# Changing a minibinder against a DUF7907 domain protein

A phenylalanine in a loop near the target's C-terminus is the landmark of this site, with small residues and several acidic side chains nearby. The target is a DUF7907 domain-containing protein from Lecanorineae, and the binder is a helical minibinder of 69 residues.

Target sequence: MLPTLLSLGTLLISSSLAQYAPAYLIAADVYGKSCSTCGMIAAFPTGKGTNVAILTNDTSKALTGQFNNTYWTFSGFRKTHSLYMEPTADSKNFPYYGNVGINSGFATPGFSEGDEDGLLVWNNTDMANEGSWFAFCPTLVPGHESAGLQDRVFWQSNQAPAEGTTNCTTIVFHGAFEGAQEG

Starting binder: MKTIEEAEEKLKKIAEKIGPELIEDLIKVESVNQLREVRKKAKKKMSKEDFQEALWAIFMLNMLKEKQQ

Computed backbone of the complex, before any changes:
């Protein structure tokens, strides 16, 4: 049912839109110590409609997406793929981290954009720093070790060490897009 | 965008719209706290779209410069 308030200069449907076009999710190093170009979210395929989230500096591989209600939904897939926050991670190698996927058929609600900083937030009290702290950790993707190390994205639980103590870097994400024509 | 020149031109066009000081501040950001401070200033002076376009151009500029090294 369309809202009947589309006329008379309400500027149509007034919503708190995070963005007007699909955006890359660009990683930023929380402490500014490890990387100046940490990368953009991309998908590493692991199965039928399942992908591990990784970082890449290759724009041909980087994904764009946007909020769809409280989901972050990626562009460029035939079937809808969305951010997926798994409640557990590899407890041996990444205790206190959760897996981050890009999956069809499995989506995690509760994403929004932070009012003060424009960062991607997952509204879950188990996630560090009010739902904004992810990490990336160069590591092998289980079952796909022949592809070598990947910069895998994890979400940090609120029990994670405040400082990354291994090969992991604490990051946040913000949306960014190229915009209209160059000229 | 594919070249340093394209990234710099995009940033120049944005700086012409909103003033170069905010773009210079954004280029200098190294931490989330610094980003928050720039974002507070930006909310008063530029659209969210322009802010996100500037973030993209700066990211690309840094990445393209790293490839030349």

All structures and outcomes here come from computation, not experiment.

At the start, binder helix 4 lies across target Phe177 and the neighboring strands, while helix 3 faces the acidic loop from Asp115 to Asp117. Each mutant is made from the incumbent, the best design so far, and compared with it.

## 1. Q52F and W56R

With Q52F and W56R, the mutant is predicted to underperform the incumbent by a wide margin. In helix 4, binder Gln52 rests against target Gly175, Ala176 and Phe177, while Trp56 covers a largely nonpolar patch including target Tyr24, Ile26, Met40 and Phe177. The mutant has no reliable bound model, and the two effects cannot be separated. Both changes are dropped.

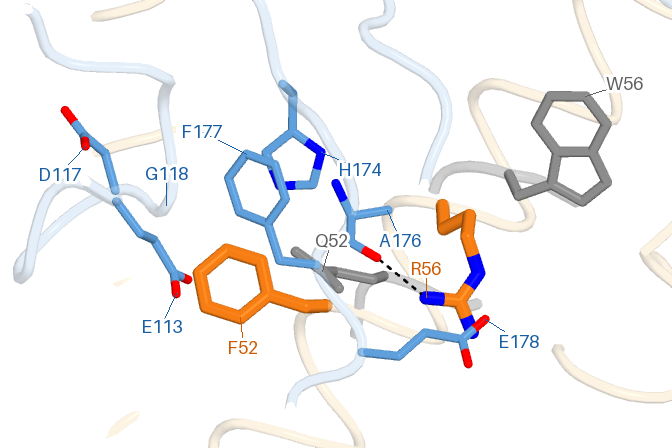
W56R and Q52F, with old side chains gray, new ones orange, and target residues including Glu113, Ala176 and Phe177 blue. In every panel, a dashed line is a polar contact in that particular model; some don't hold up in repeat predictions, and the text doesn't count them.

## 2. K43H

Carrying K43H, the binder is predicted to bind worse than the incumbent. Lys43, in helix 3, hydrogen-bonds to the backbone of target Asp115. Histidine holds no lasting contact, probably because it is too short, and binder Glu49 also loses touch with target Tyr20. Lysine stays.

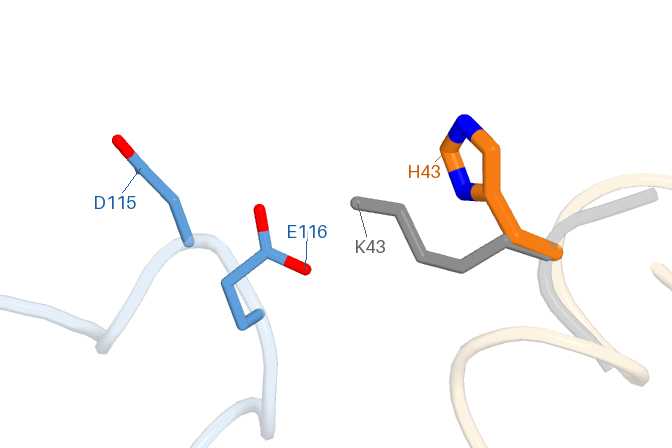
K43H beside target Asp115 and Glu116.

## 3. Q52L and E66S

Modeling suggests that, with Q52L and E66S, the binder loses much of its affinity. Leucine removes the polar tip of binder Gln52. Serine shortens Glu66, which hydrogen-bonds to target Ser36 and Thr37 from the end of helix 4. No trustworthy complex emerges to show which matters more, and neither is kept.

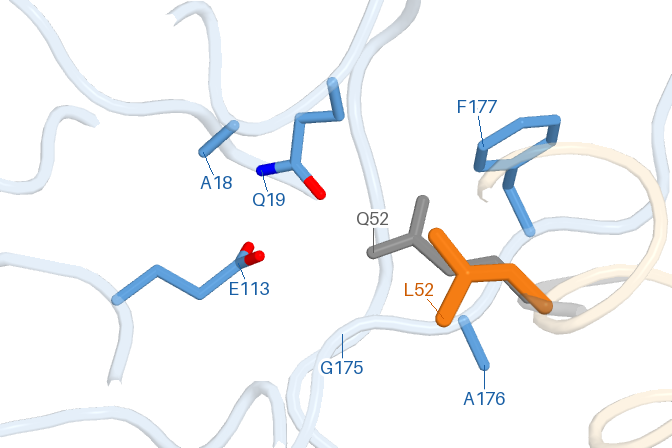
Q52L overlaid on the earlier pose, near target Glu113, Gly175 and Phe177.

## 4. K10E, W56R and E66N

Predicted affinity for K10E, W56R and E66N shows a steep decline from the incumbent. Binder Lys10, in helix 1, donates a hydrogen bond to the backbone of target Glu178, which glutamate cannot do. The nonpolar packing of binder Trp56 and the hydrogen bonds of Glu66 are also at risk. The mutant's placement is uncertain, and the set is discarded.

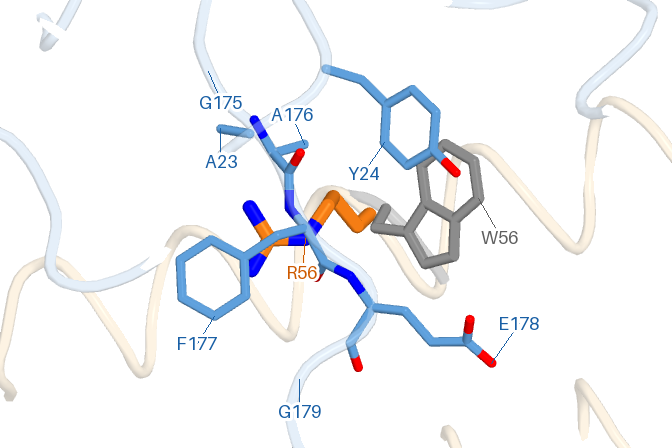
W56R overlaid on the earlier pose, near target Tyr24, Phe177 and Glu178.

## 5. K40E and F59M

Introduced into this binder, K40E and F59M are a large setback for predicted binding. Binder Phe59 lies against target Ile26, Thr37, Gly39 and Met40, while Lys40 only grazes target Glu116. Flexible methionine may fill the ring's space poorly, and glutamate may repel the acidic loop, but there is no dependable pose to check either idea. The incumbent stands.

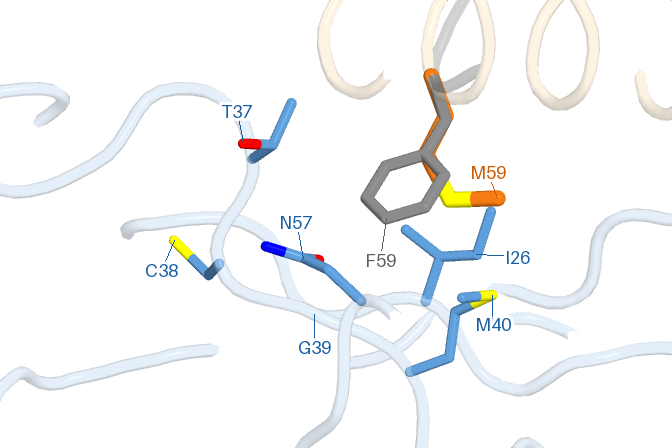
F59M overlaid on the earlier pose, among target Ile26, Thr37, Gly39 and Met40.

## 6. Q52K

With Q52K, the mutant is predicted to outperform the incumbent. Lysine preserves the packing against target Gly175, Ala176 and Phe177 and adds a salt bridge to Glu113. Binder Lys43 also gains a bridge to target Glu116. A nonpolar stem with a positive tip appears to suit this border between packing surface and acidic patch. Q52K is carried forward.

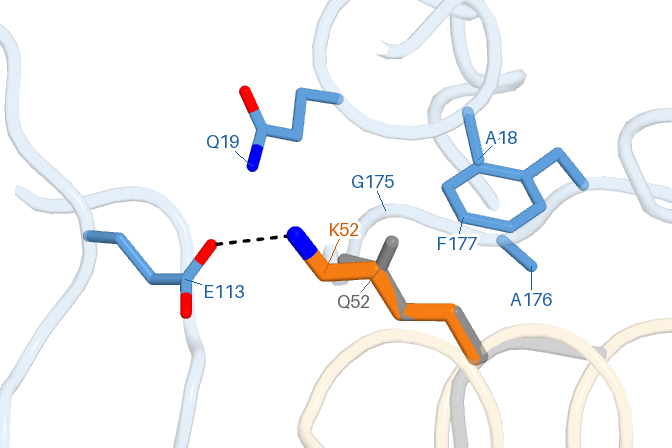
Q52K beside target Glu113, Gly175, Ala176 and Phe177.

## 7. K43E

Carrying K43E, the binder is expected to bind more weakly than the incumbent. The hydrogen bond to target Asp115 and the salt bridge to Glu116 give way to glancing contact. Together with K43H, this suggests that the loop favors a long, positive hydrogen-bond donor. Lysine is retained.

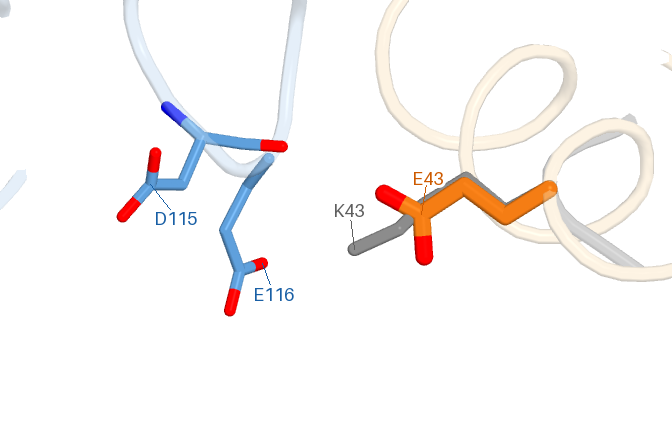
K43E facing target Asp115 and Glu116.

## 8. W56R

Modeling suggests that W56R alone costs the binder a great deal of affinity. In the incumbent, Trp56 presses against target Tyr24, Ala176, Phe177 and Glu178; with arginine, no convincing bound arrangement appears. A flexible, charged chain probably cannot replace the aromatic face, even beside a glutamate. The change is rejected, and it could be enough to explain mutants 1 and 4.

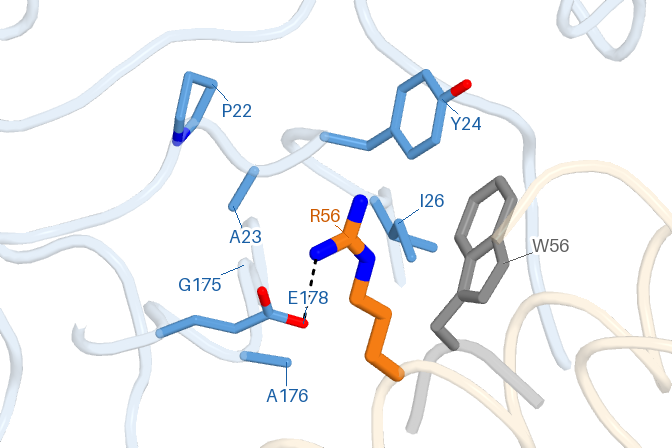
W56R near target Tyr24, Ile26, Ala176 and Glu178.

## 9. E30K and K52F

Computed affinity for E30K and K52F marks a decline from the incumbent. Binder position 30, in a loop, only skims target Asp29 and Gly32 with either side chain. Binder Phe52 still meets target Gly175 and Phe177 but loses Ala176 and the Glu113 salt bridge. That loss is a plausible cause, though it is not isolated. Neither change is kept.

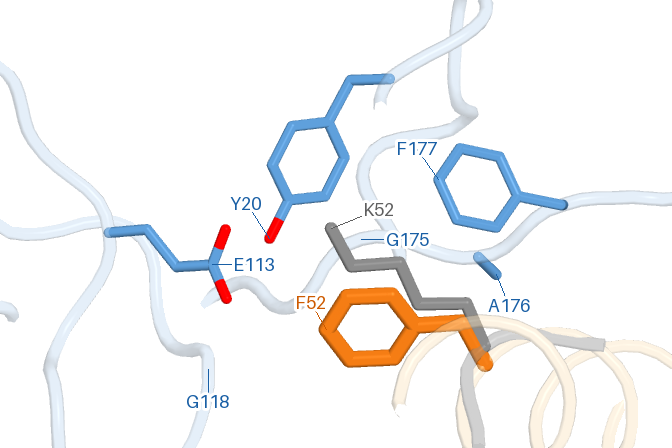
K52F beside target Glu113, Gly175 and Phe177.

## 10. K48R, W56Y and F59Y

Introduced together into helix 4, K48R, W56Y and F59Y are an improvement for predicted binding. Binder Arg48 keeps the salt bridge to target Glu113, adds one to Asp115 and touches Tyr20. Binder Tyr56 covers the same residues as the incumbent's tryptophan, so a smaller ring seems sufficient.

Binder Tyr59 retains the phenylalanine's packing and gains hydrogen bonds to target Asn57 and the Gly39 backbone. Its hydroxyl appears well matched to the polar rim of this patch. No single change can take the credit, and all three are carried forward.

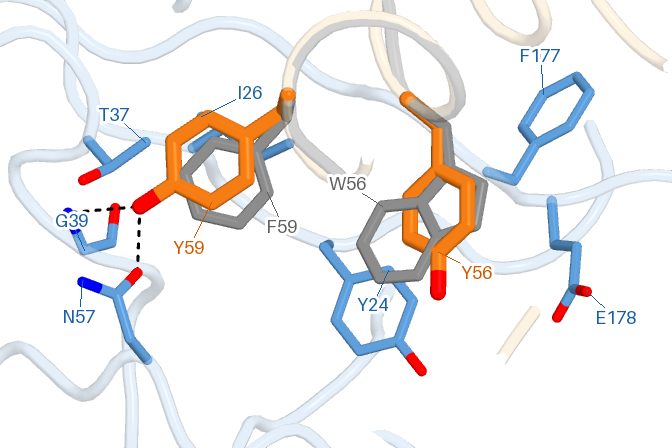
F59Y and W56Y among target Tyr24, Ile26, Gly39, Asn57 and Phe177.

## 11. L35E and Y56K

With L35E and Y56K, the mutant is predicted to fall far short of the incumbent. Binder Leu35, in helix 3, lightly brushes target Leu119 and His174, while Tyr56 lies against target Tyr24 and Phe177. The mutant cannot be placed reliably. Both changes put charge near nonpolar surface, and losing the ring echoes W56R. Both are dropped.

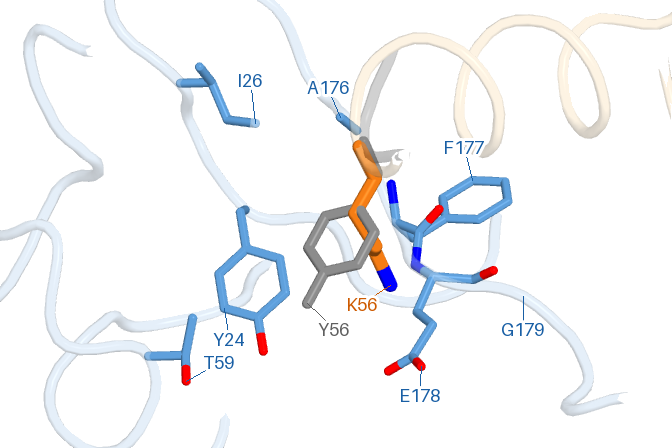
Y56K overlaid on the earlier pose, near target Tyr24, Ala176 and Phe177.

## 12. K13R and K52Q

Carrying K13R and K52Q, the binder is predicted to bind better than the incumbent. In helix 1, Arg13 makes only slight contact with target Glu182, where lysine forms a salt bridge. Binder Gln52 trades the bridge to target Glu113 for a hydrogen bond and regains contact with Ala176. The contacts do not readily explain the gain, especially since this reverses Q52K. Both changes are carried forward.

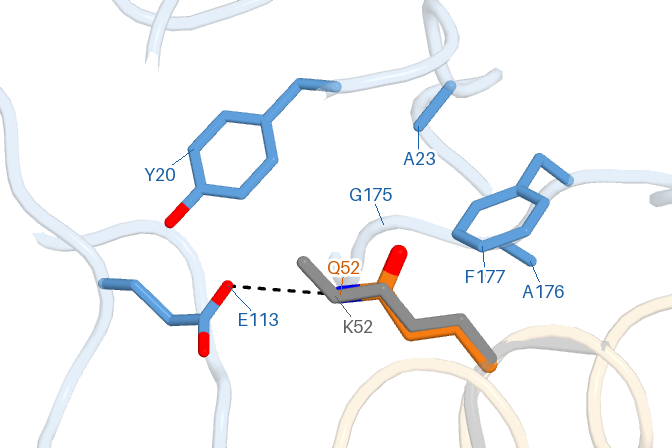
K52Q beside target Glu113, Gly175, Ala176 and Phe177.

## 13. K43M, Y56N and Y59K

Modeling suggests a large loss of affinity with K43M, Y56N and Y59K. Methionine cannot reproduce the polar bonds from binder Lys43 to target Asp115. The other changes remove the rings that cover target Tyr24, Phe177, Ile26 and Met40. No credible pose results, any of the three may contribute, and the incumbent stays.

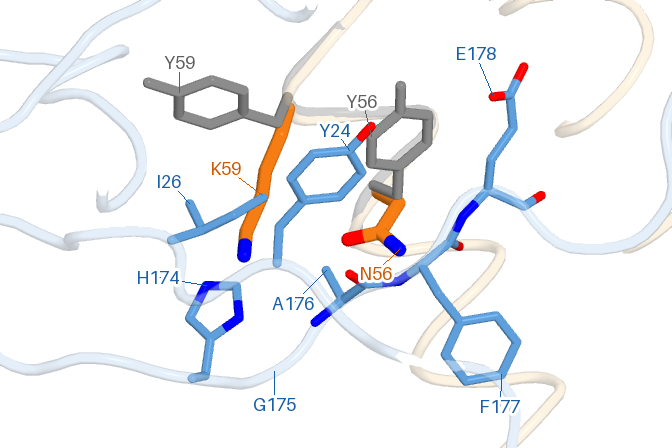
Y59K and Y56N overlaid on the earlier pose, near target Tyr24, Ile26 and Phe177.

## 14. E6M, K43L and Y56A

Predicted affinity for E6M, K43L and Y56A falls far below the incumbent's. Binder Glu6, in helix 1, has no persistent target contact. Leucine removes the charge facing target Asp115, and alanine probably leaves a gap over Tyr24 and Phe177. The bound geometry is unresolved, so these remain inferences. None of the changes is kept.

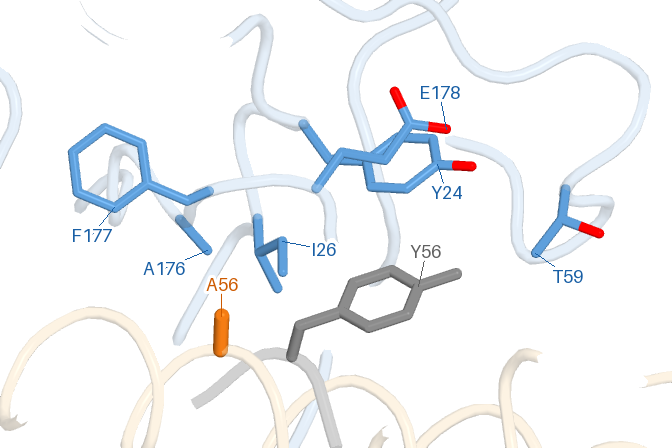
Y56A near target Tyr24, Ile26, Ala176 and Phe177.

## 15. R39L and Q52H

Introduced into this binder, R39L and Q52H are a major setback for predicted binding. In helix 3, Leu39 still touches target Asp117 but lacks arginine's complementary charge. Binder His52 hydrogen-bonds to the backbone of target Gly175 instead of to Glu113, and loses Ala176. Binder Glu30 gains a backbone hydrogen bond with target Gly32. A poorer match to the acidic patch may contribute, though the contacts hardly explain so large a drop. Both changes are rejected.

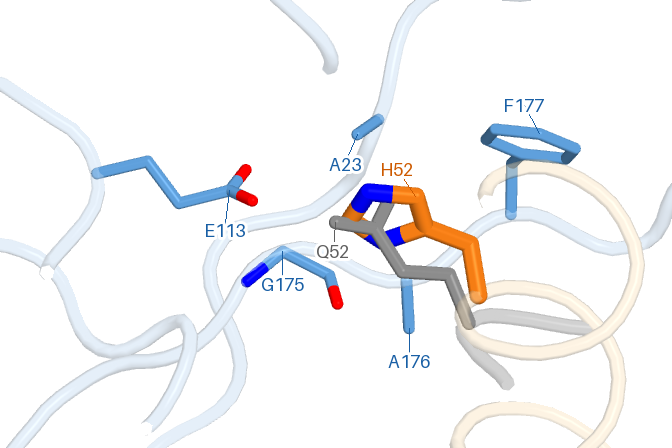
Q52H beside target Glu113, Gly175 and Phe177.

## What this target wants

The best design is mutant 12, predicted to bind far better than the start. It carries K13R, K48R, W56Y and F59Y, with position 52 back at glutamine.

Final binder: MKTIEEAEEKLKRIAEKIGPELIEDLIKVESVNQLREVRKKAKKKMSREDFQEALYAIYMLNMLKEKQQ

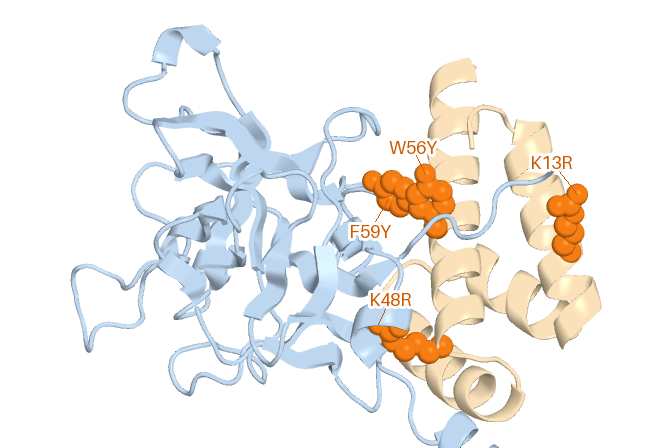
The whole final complex, with the target pale blue, the binder pale orange, and side chains that differ from the start as orange spheres.

The predictions favor aromatic rings at binder positions 56 and 59. Position 56 takes tryptophan or tyrosine against target Tyr24 and Phe177. At position 59, tyrosine covers target Ile26 and Met40 while hydrogen-bonding to Gly39 and Asn57. Every mutant lacking either ring fares far worse, although only W56R is tested alone.

Toward the target's acidic stretch from Glu113 to Asp117, the favored designs present long, positive side chains: Arg36, Arg39, Lys43 and Arg48, with the clearest evidence for Lys43. Binder position 52 does best as glutamine or lysine, which can lie along target Phe177 and reach Glu113. The best design also keeps the backbone pairing of its Val32 with target Val30, and the hydrogen bonds from its Glu66 to target Ser36 and Thr37.

The predictions argue against small or charged replacements for the rings, and against histidine or glutamate at binder position 43. More tentatively, since each comes with another change, they disfavor leucine, phenylalanine and histidine at position 52.